The target is a DUF4404 family protein from Chloroflexota, or possibly one domain of it.

Target sequence: MADYKTLLQQLEGDLSKLAAASLDEDSRELVEGMREDIQDVLSSEAVPGFFSQRLSFFAMEFEADHPQLTALANQVINALSNMGI

Starting nanobody, numbered sequentially along the chain: QVQLQESGGGLVQAGGSLRLSCAASGRTFLLFAVGWFRQAPGKEREFVATVFSLNDVTVYADFVKGRFTLSRDNAKNMVYLQMNSLKPEDTAVYYCGARHSTAGAREPEKYRYWGQGTQVTVSS

Here is the predicted structure of the unmutated complex.
């Protein structure tokens, strides 16, 4: 059974690699903001009610250029949905 | 690029009310915290109130004590600060700020998008 924490750790790692790439300012701020929110979820072990919607917006922004990130974000969304979130 | 513009400042007598507006434009779906801060001459920028975009949770600084109400209209990309029972010590330039994360929403140094500010002056 895929644990949402494991999927979040994988997503944070992939975002760290993306943050090292050449990004425009808005995209960099979005990536850094998502990393902060993931780190907060992992440390607090609490998932804010809006988190799935935030991931969905993030996935839409990176769908064309980073489909592997989109796929991982959708796996997190599915895992949270299975928990009733 | 996100852009923010404040309006609604002015001169008001103590005990009076003002409503500040923050209009956001651009890639606003990137914004997860929109907050009001204020700065009096010779002081640091001070947290007033922040609203979180997806659940409308609001947080206020302790000095507000129910005098200010923050609200949001997502359809218009507007955030409003209703300020009642104004005191001379509320005199400051009020800034609207925004960021991509809900973490650090009380910390002005974490915000990357700012408006130009609107002056609020409360006379005694």
């Amino acid at each position: 059974m895929a644990d949402y924490k494991t999927l979040l750790q994988q997503l944070e790692g992939d975002l760290s690699k993306l943050a090292a790439a050449s990004l425009d300012e808005d995209s960099r701020e979005l990536v850094e903001g998502m990393r902060e929110d993931i780190q907060d979820v992992l440390s607090s072990e609490a998932v804010p009610g809006f988190f799935s919607q935030r991931l969905s917006f993030f996935a839409m922004e990176f769908e064309a250029d980073h489909p592997q990130l989109t796929a991982l974000a959708n796996q997190v969304i599915n895992a949270l949905s299975n928990m009733g979130i | 690029q996100v852009q923010l513009q404040e309006s609604g400042g002015g001169l008001v007598q103590a005990g009076g009310s003002l409503r500040l507006s923050c209009a956001a434009s651009g890639r606003t779906f990137l914004l997860f915290a929109v907050g009001w801060f204020r700065q009096a001459p010779g002081k640091e920028r001070e947290f007033v109130a922040t609203v979180f975009s997806l659940n409308d949770v609001t947080v206020y600084a302790d000095f507000v004590k129910g005098r200010f109400t923050l609200s949001r209209d997502n359809a218009k990309n507007m955030v409003y600060l209703q300020m009642n029972s104004l005191k001379p010590e509320d005199t400051a330039v009020y800034y609207c700020g925004a960021r991509h994360s809900t973490a650090g929403a009380r910390e002005p140094e974490k915000y990357r998008y700012w408006g130009q500010g609107t002056q609020v002056t409360v006379s005694s």

All structures and outcomes here come from computational prediction, and none has been tested by experiment.

## Candidate 1: position 54

Carrying Leu54→Met in CDR2, the binder is essentially unchanged in predicted binding. One flexible hydrophobic side chain replaces another, and neither version can be placed reliably on the target, so there are no contacts to compare. The starting sequence remains the working design, on which the next candidate is built.

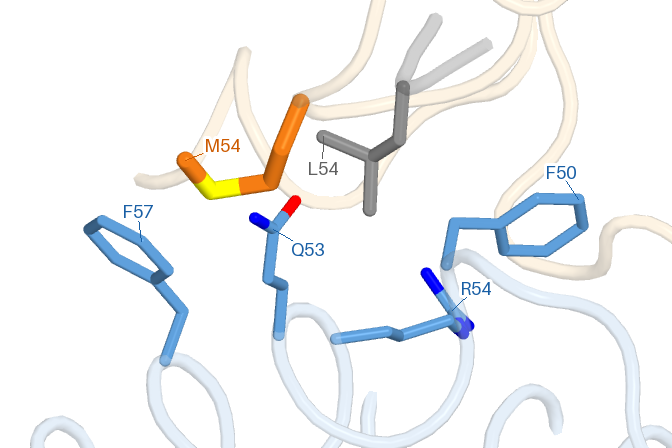
Leu54→Met with target Phe50, Gln53, Arg54 and Phe57, showing the old side chain in gray, the new one in orange and the target's residues in blue. Dashes in these pictures mark polar contacts in a single prediction; a bond that most other predictions lack is treated as absent in the text.

## Candidate 2: positions 27, 112 and 113

When it comes to Arg27→Ser in CDR1 with Arg112→Tyr and Tyr113→Phe in CDR3, predicted binding gets worse. The binder's placement stays uncertain. Giving up two positive charges may be costly against an acidic target, but the replacements cannot be judged separately. All are dropped.

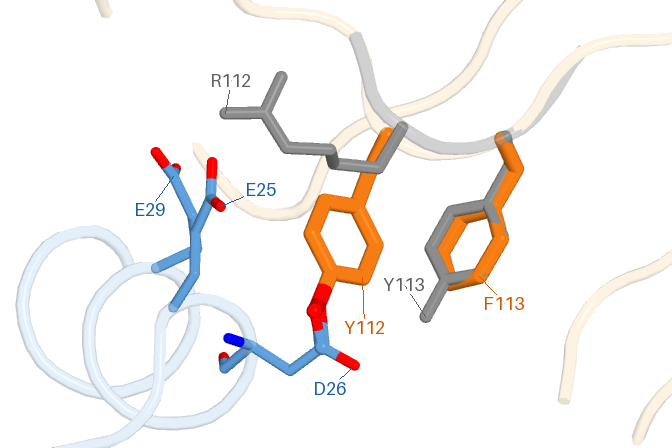
Arg112→Tyr and Tyr113→Phe with target Glu25, Asp26 and Glu29, the old binder laid onto the new pose.

## Candidate 3: positions 27, 32 and 113

The predicted consequence of Arg27→Lys, Phe32→Pro and Tyr113→Phe is weakened binding. Lysine keeps the charge, proline constrains the CDR1 backbone, and phenylalanine removes a hydroxyl from CDR3. With no dependable pose before or after, contacts cannot show which matters. The working design stays as it is.

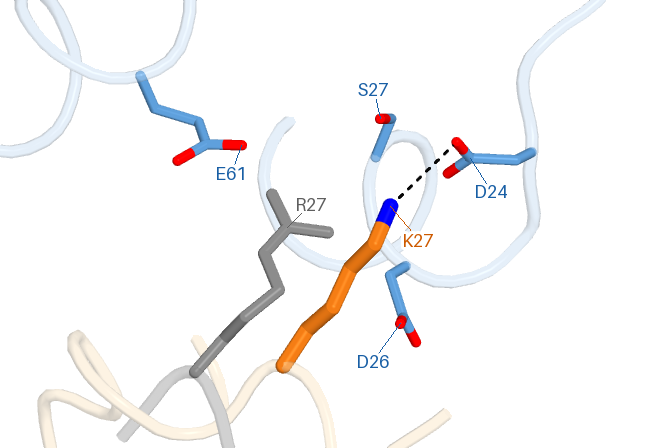
Arg27→Lys with target Asp24, Asp26, Ser27 and Glu61.

## Candidate 4: position 32

With Phe32→Leu in CDR1, predicted binding improves. The binder now settles into a credible pose, although its Leu32 makes no consistent contact with the target. The benefit may be indirect, with a smaller hydrophobic side chain letting the loop sit more comfortably. This becomes the working design.

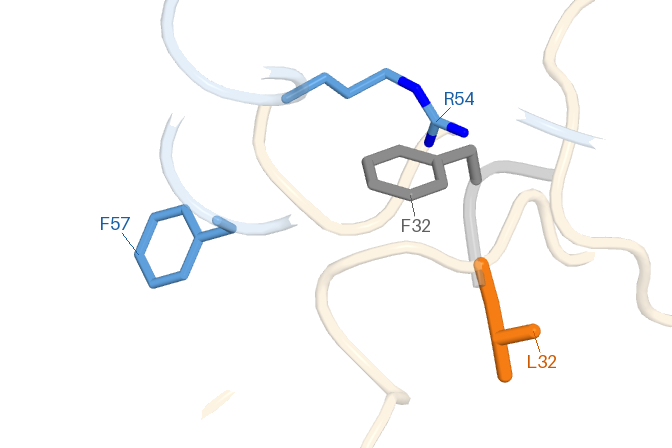
Phe32→Leu with target Arg54 and Phe57.

## Candidate 5: position 103

Carrying Ala103→Leu in CDR3, the binder is severely impaired in predicted binding. The alanine only grazes target Glu36, Asp37 and Asp40, and with leucine the pose becomes uncertain. A larger nonpolar group plausibly has little to offer this acidic patch. Alanine stays.

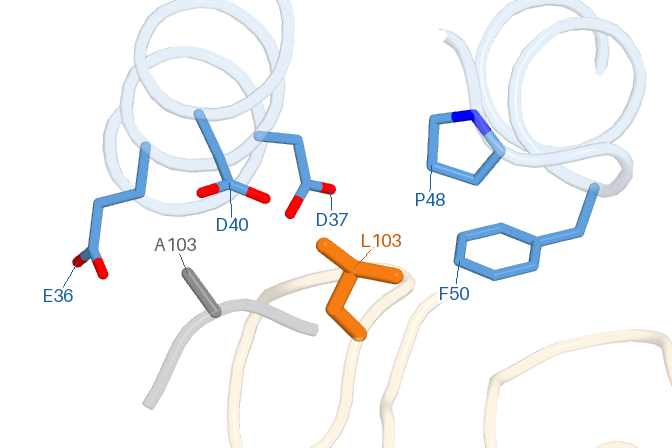
Ala103→Leu with target Glu36, Asp37 and Asp40, the variant laid onto the earlier design's pose.

## Candidate 6: position 29

As for Phe29→His in CDR1, binding is predicted to get worse. The phenylalanine has no lasting target contact, yet the more polar histidine leaves the binder without a reliable placement. Contacts do not explain this, though the hydrophobic ring may help shape the loop. The replacement is dropped.

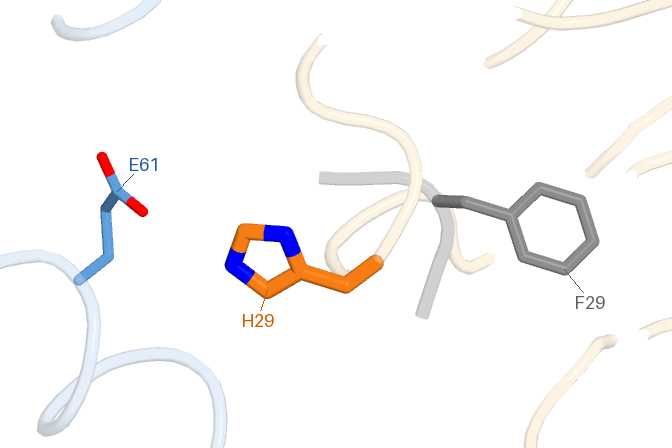
Phe29→His with target Glu61.

## Candidate 7: position 101

The expected consequence of Ser101→Gly in CDR3 is weaker binding. The serine lies against target Gly33 and Glu36 and hydrogen-bonds to Asp37. Glycine has no hydroxyl and loosens the backbone, either of which could explain why the pose is no longer well defined. Serine is retained.

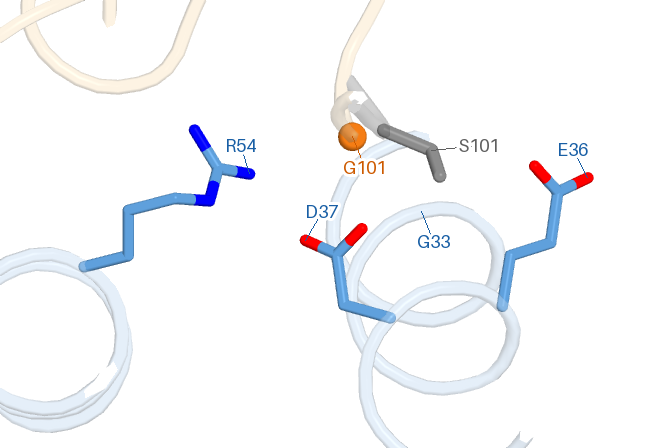
Ser101→Gly with target Gly33, Glu36, Asp37 and Arg54.

## Candidate 8: position 31

With Leu31→Ile in CDR1, predicted binding weakens. The leucine nestles among target Leu30, Arg54, Phe57 and Phe58, and its backbone hydrogen-bonds to that arginine. With isoleucine, the pose is in doubt. Isoleucine is just as hydrophobic but branches nearer the backbone, which may fit this particular arrangement poorly. The working design is unchanged.

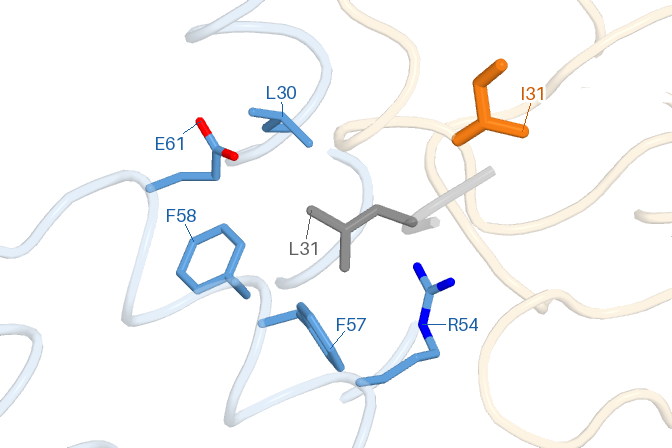
Leu31→Ile with target Leu30, Arg54, Phe57 and Phe58, the variant laid onto the earlier design's pose.

## Candidate 9: position 30

Carrying Leu30→Ser in CDR1, the binder is about level with the working design in predicted binding. Serine touches target Phe57 as the leucine does, and binder Tyr113 gains a hydrogen bond to target Glu29. A large hydrophobic group appears dispensable here, but the replacement brings no clear advantage and is not adopted.

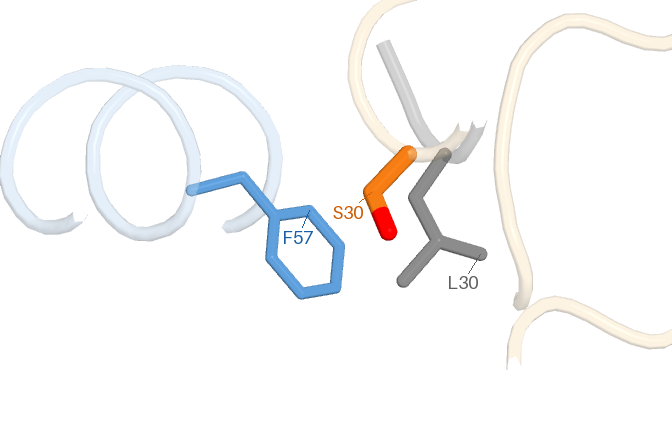
Leu30→Ser with target Phe57.

## Candidate 10: position 30

When it comes to Leu30→Gly, predicted binding gets much worse. The binder's leucine rests against target Phe57, whereas the glycine version has no trustworthy pose. Since serine is tolerated, the likely problem is the loss of the entire side chain or the added backbone freedom. Leucine stays.

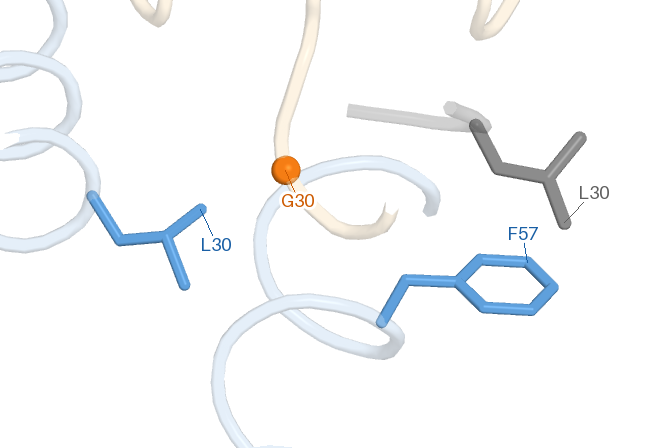
Leu30→Gly in the binder with target Leu30 and Phe57, the variant laid onto the earlier design's pose.

## Candidate 11: positions 30, 34 and 56

The predicted consequence of Leu30→Ser and Val34→Met in CDR1, with Asp56→Gly in CDR2, is weakened binding. Of the original residues, only the leucine consistently touches the target, at Phe57, and the new pose is unreliable. Serine alone is neutral, so suspicion falls on the other replacements or on the combination, perhaps through loop shape. None is kept.

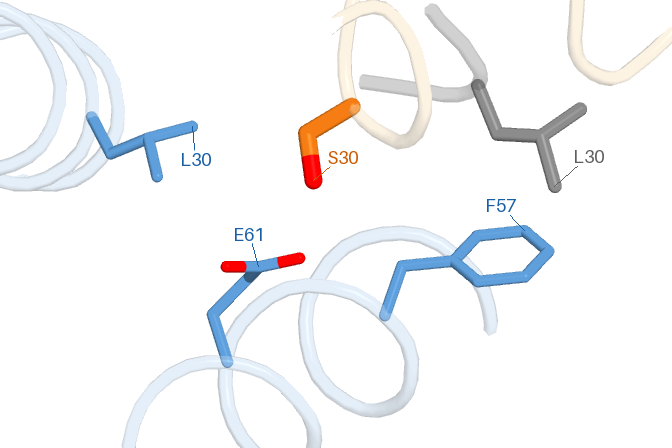
Leu30→Ser in the binder with target Leu30, Phe57 and Glu61.

## Candidate 12: positions 31, 102 and 110

With Leu31→Ile in CDR1 and Thr102→Ile and Lys110→Arg in CDR3, predicted binding improves greatly, and the pose shifts. Binder Ile102 gives up the threonine's side-chain hydrogen bond to target Asp37 but keeps the backbone one. It still meets target Phe50 and Arg54 and now also lies against Asp37 and Pro48, a setting that seems to suit a nonpolar side chain. Binder Arg110 forms a salt bridge with target Glu36, where the lysine had no regular partner.

Binder Ile31, meanwhile, keeps none of the leucine's contacts. Binder Arg27 switches its salt bridge from target Glu61 to Asp26, which binder Phe29 also reaches. Binder Leu54 leaves target Gln53, and binder His100 leaves target Leu30.

Leu31→Ile is unfavorable alone in the earlier pose, so the CDR3 replacements are the likelier source of the gain, though neither is isolated. All three enter the working design.

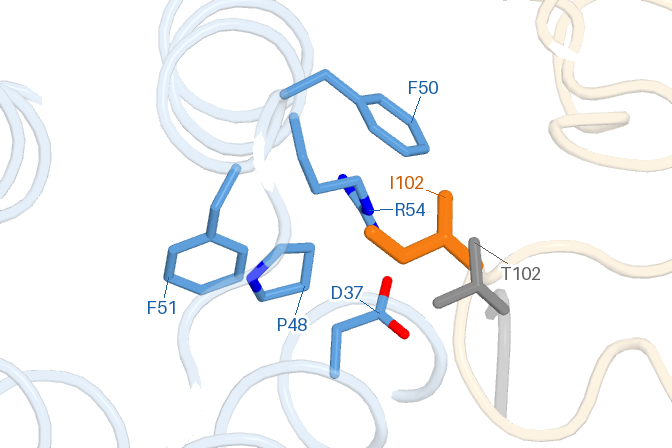
Thr102→Ile with target Asp37, Pro48, Phe50, Phe51 and Arg54.

## Candidate 13: position 99

Carrying Arg99→Lys in CDR3, the binder is improved in predicted binding. Both side chains form a salt bridge with target Glu36, and binder Tyr113 loses a hydrogen bond to target Glu29, so the contacts do not account for the gain. The slimmer lysine may fit better now that binder Arg110 shares the same glutamate. Lys99 is carried forward.

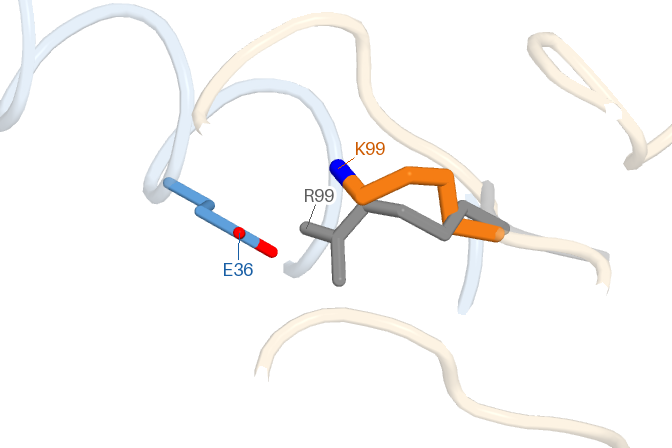
Arg99→Lys with target Glu36.

## Candidate 14: position 102

As for Ile102→Lys, binding is predicted to get much worse. The isoleucine sits among target Asp37, Pro48, Phe50 and Arg54, and with lysine the binder can no longer be placed with confidence. Despite the nearby aspartate, a positive charge is probably unwelcome beside the arginine and the nonpolar rings. Isoleucine stays.

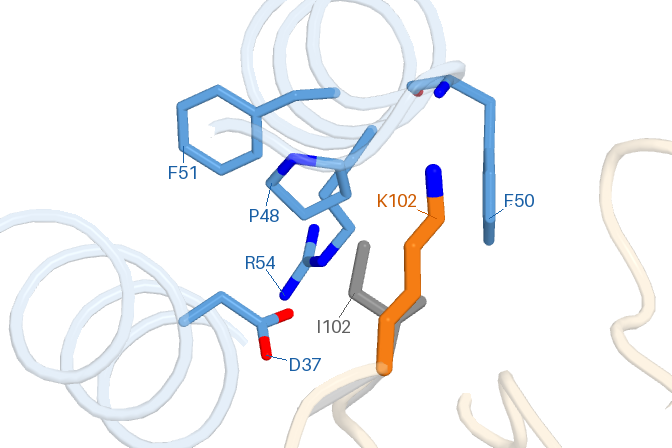
Ile102→Lys with target Asp37, Pro48, Phe50 and Arg54, the variant laid onto the earlier design's pose.

## Candidate 15: position 102

The modelled consequence of Ile102→Trp is greatly weakened binding. Tryptophan keeps the backbone hydrogen bond to target Asp37 and touches Phe50 and Arg54, but no longer fits against Asp37 or Pro48. Binder Phe52 parts from target Phe50, binder Lys99 loses its salt bridge to target Glu36, and binder His100 loses its hydrogen bond to target Glu29. Binder Leu30 newly reaches target Asp26. The bulky ring seems to disturb the surrounding interface, and it is not kept.

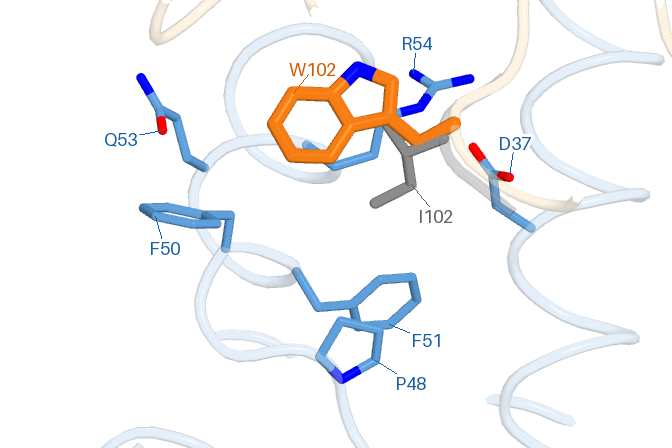
Ile102→Trp with target Asp37, Pro48, Phe50 and Arg54.

## Candidate 16: positions 30, 101 and 113

With Leu30→Pro, Ser101→Asn and Tyr113→Ser, predicted binding weakens sharply. The binder's leucine lies against target Glu29 and Leu30, whereas proline meets Phe57. Asparagine keeps the serine's hydrogen bond to target Glu36 and adds bonds to Asp37 and the Gly33 backbone. Binder Ser113 lacks the tyrosine's faint contact with target Glu29.

Binder Phe29 and Arg112 gain packing against target Leu30 and Glu29, respectively. However, the links from binder Lys99, His100 and Ile102 to target Glu36, Glu29 and Pro48 break: a salt bridge, a hydrogen bond and a nonpolar contact, in that order. The new contacts apparently do not compensate, though no single replacement can be blamed. The set is dropped.

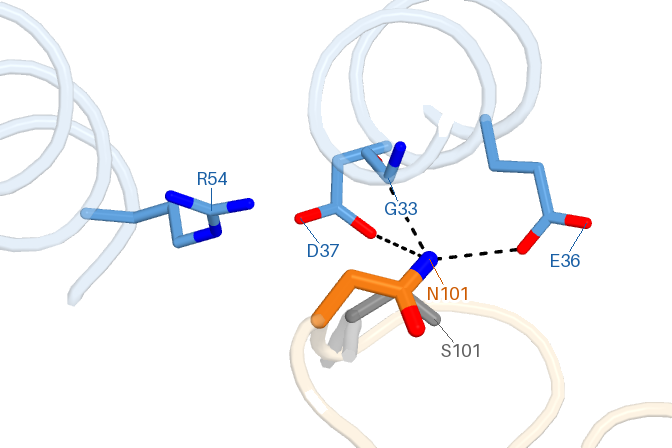
Ser101→Asn with target Gly33, Glu36, Asp37 and Arg54.

## Candidate 17: position 102

Carrying Ile102→Leu, the binder is heavily impaired in predicted binding. Leucine preserves the contacts with target Asp37, Phe50 and Arg54, including the backbone hydrogen bond, but misses Pro48. Binder Leu32 leaves target Phe57, and binder Lys99 again loses target Glu36. Binder His100 gains a backbone hydrogen bond to target Arg54, and binder Arg112 gains packing against target Glu29. Leucine matches isoleucine in size and hydrophobicity, so this site appears to select for shape. Isoleucine is retained.

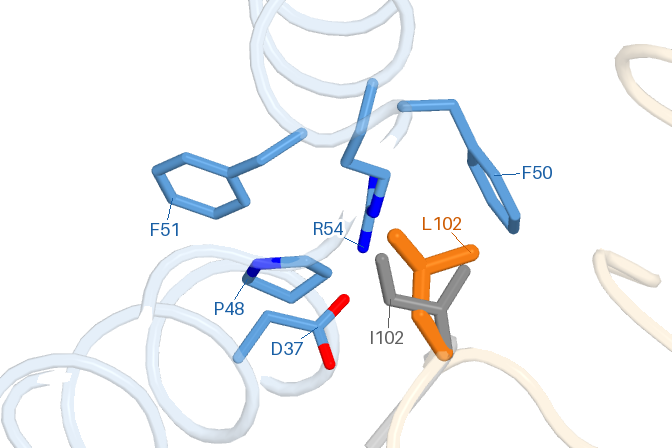
Ile102→Leu with target Asp37, Pro48, Phe50 and Arg54.

## Candidate 18: positions 29, 103 and 112

When it comes to Phe29→Ser, Ala103→Leu and Arg112→Lys, predicted binding gets worse. The phenylalanine rests on target Asp26, while serine only brushes Phe57. Leucine keeps the alanine's backbone hydrogen bond to target Asp37 and its contacts with Asp37 and Asp40, and also reaches Pro48, so there is room for it in this pose. Lysine trades the arginine's salt bridges with target Glu29 and Glu32 for one with Glu36.

Binder Lys99 loses its bridge to that glutamate, and binder Ser101 no longer lies snugly against it. Binder Leu30 moves from target Glu29 to Asp26, and binder His100 gains a backbone hydrogen bond to target Arg54. The rearranged charge pairs may explain the decline, but the replacements are not separated. None is adopted.

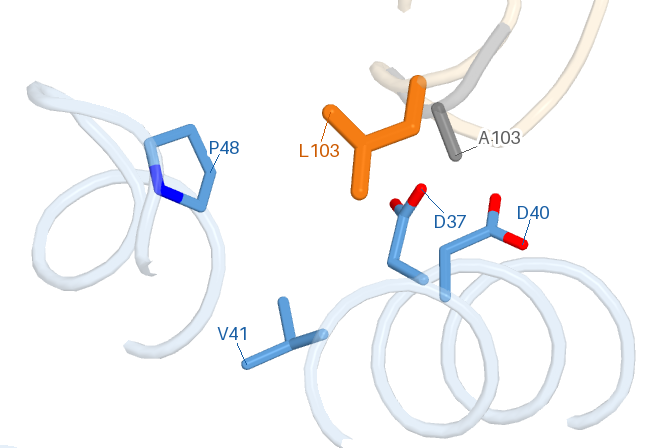
Ala103→Leu with target Asp37, Asp40, Val41 and Pro48.

## The resulting design

The best design overall is candidate 13, which carries Leu31→Ile, Phe32→Leu, Arg99→Lys, Thr102→Ile and Lys110→Arg. It is predicted to bind far better than the starting nanobody, and its interface is modelled with confidence.

Final sequence: QVQLQESGGGLVQAGGSLRLSCAASGRTFLILAVGWFRQAPGKEREFVATVFSLNDVTVYADFVKGRFTLSRDNAKNMVYLQMNSLKPEDTAVYYCGAKHSIAGAREPERYRYWGQGTQVTVSS

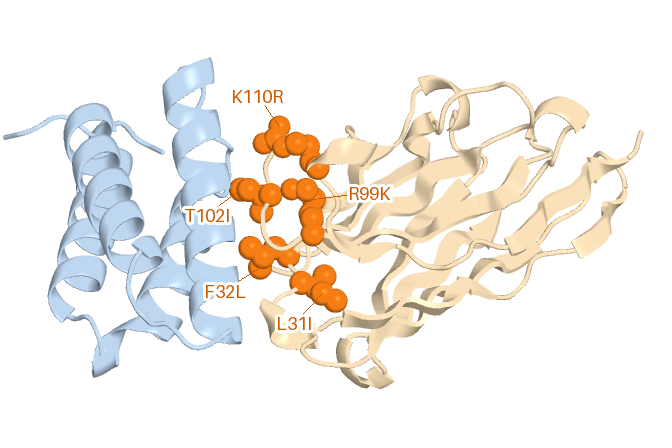
The whole final complex, with the target in pale blue, the binder in pale orange and the side chains that differ from the start as orange spheres.

## What this target wants

The predictions favor positive side chains along the target's acidic helical face. Binder Arg27 pairs with target Asp26, Arg112 with Glu29 and Glu32, Arg110 with Glu36 and Asp40, and Lys99 with Glu36. Lysine is preferred to arginine at binder position 99, and its salt bridge disappears in several candidates with weaker predicted binding.

The middle of CDR3 calls for a close fit. Binder His100 and Ser101 hydrogen-bond to target Glu29 and Glu36, while the backbones of Ile102 and Ala103 bond to target Asp37. The predictions favor a small polar residue at 101, alanine at 103 and, most clearly, isoleucine at 102, where it meets target Pro48, Phe50 and Arg54.

The other loops supply mostly nonpolar packing. Binder Leu32 and Leu54 cover target Arg54 and Phe57, with Leu54 also touching Gln53. Binder Phe52 and Asn55 meet target Phe50, and binder Phe29 and Leu30 lie against target Asp26 and target Glu29 and Leu30, respectively.

The predictions argue against lysine, tryptophan or even leucine at binder position 102. In the earlier pose they also disfavor glycine at 30 or 101, histidine at 29 and leucine at 103. Above all, they favor keeping the CDR3 contacts intact over adding new ones at their expense.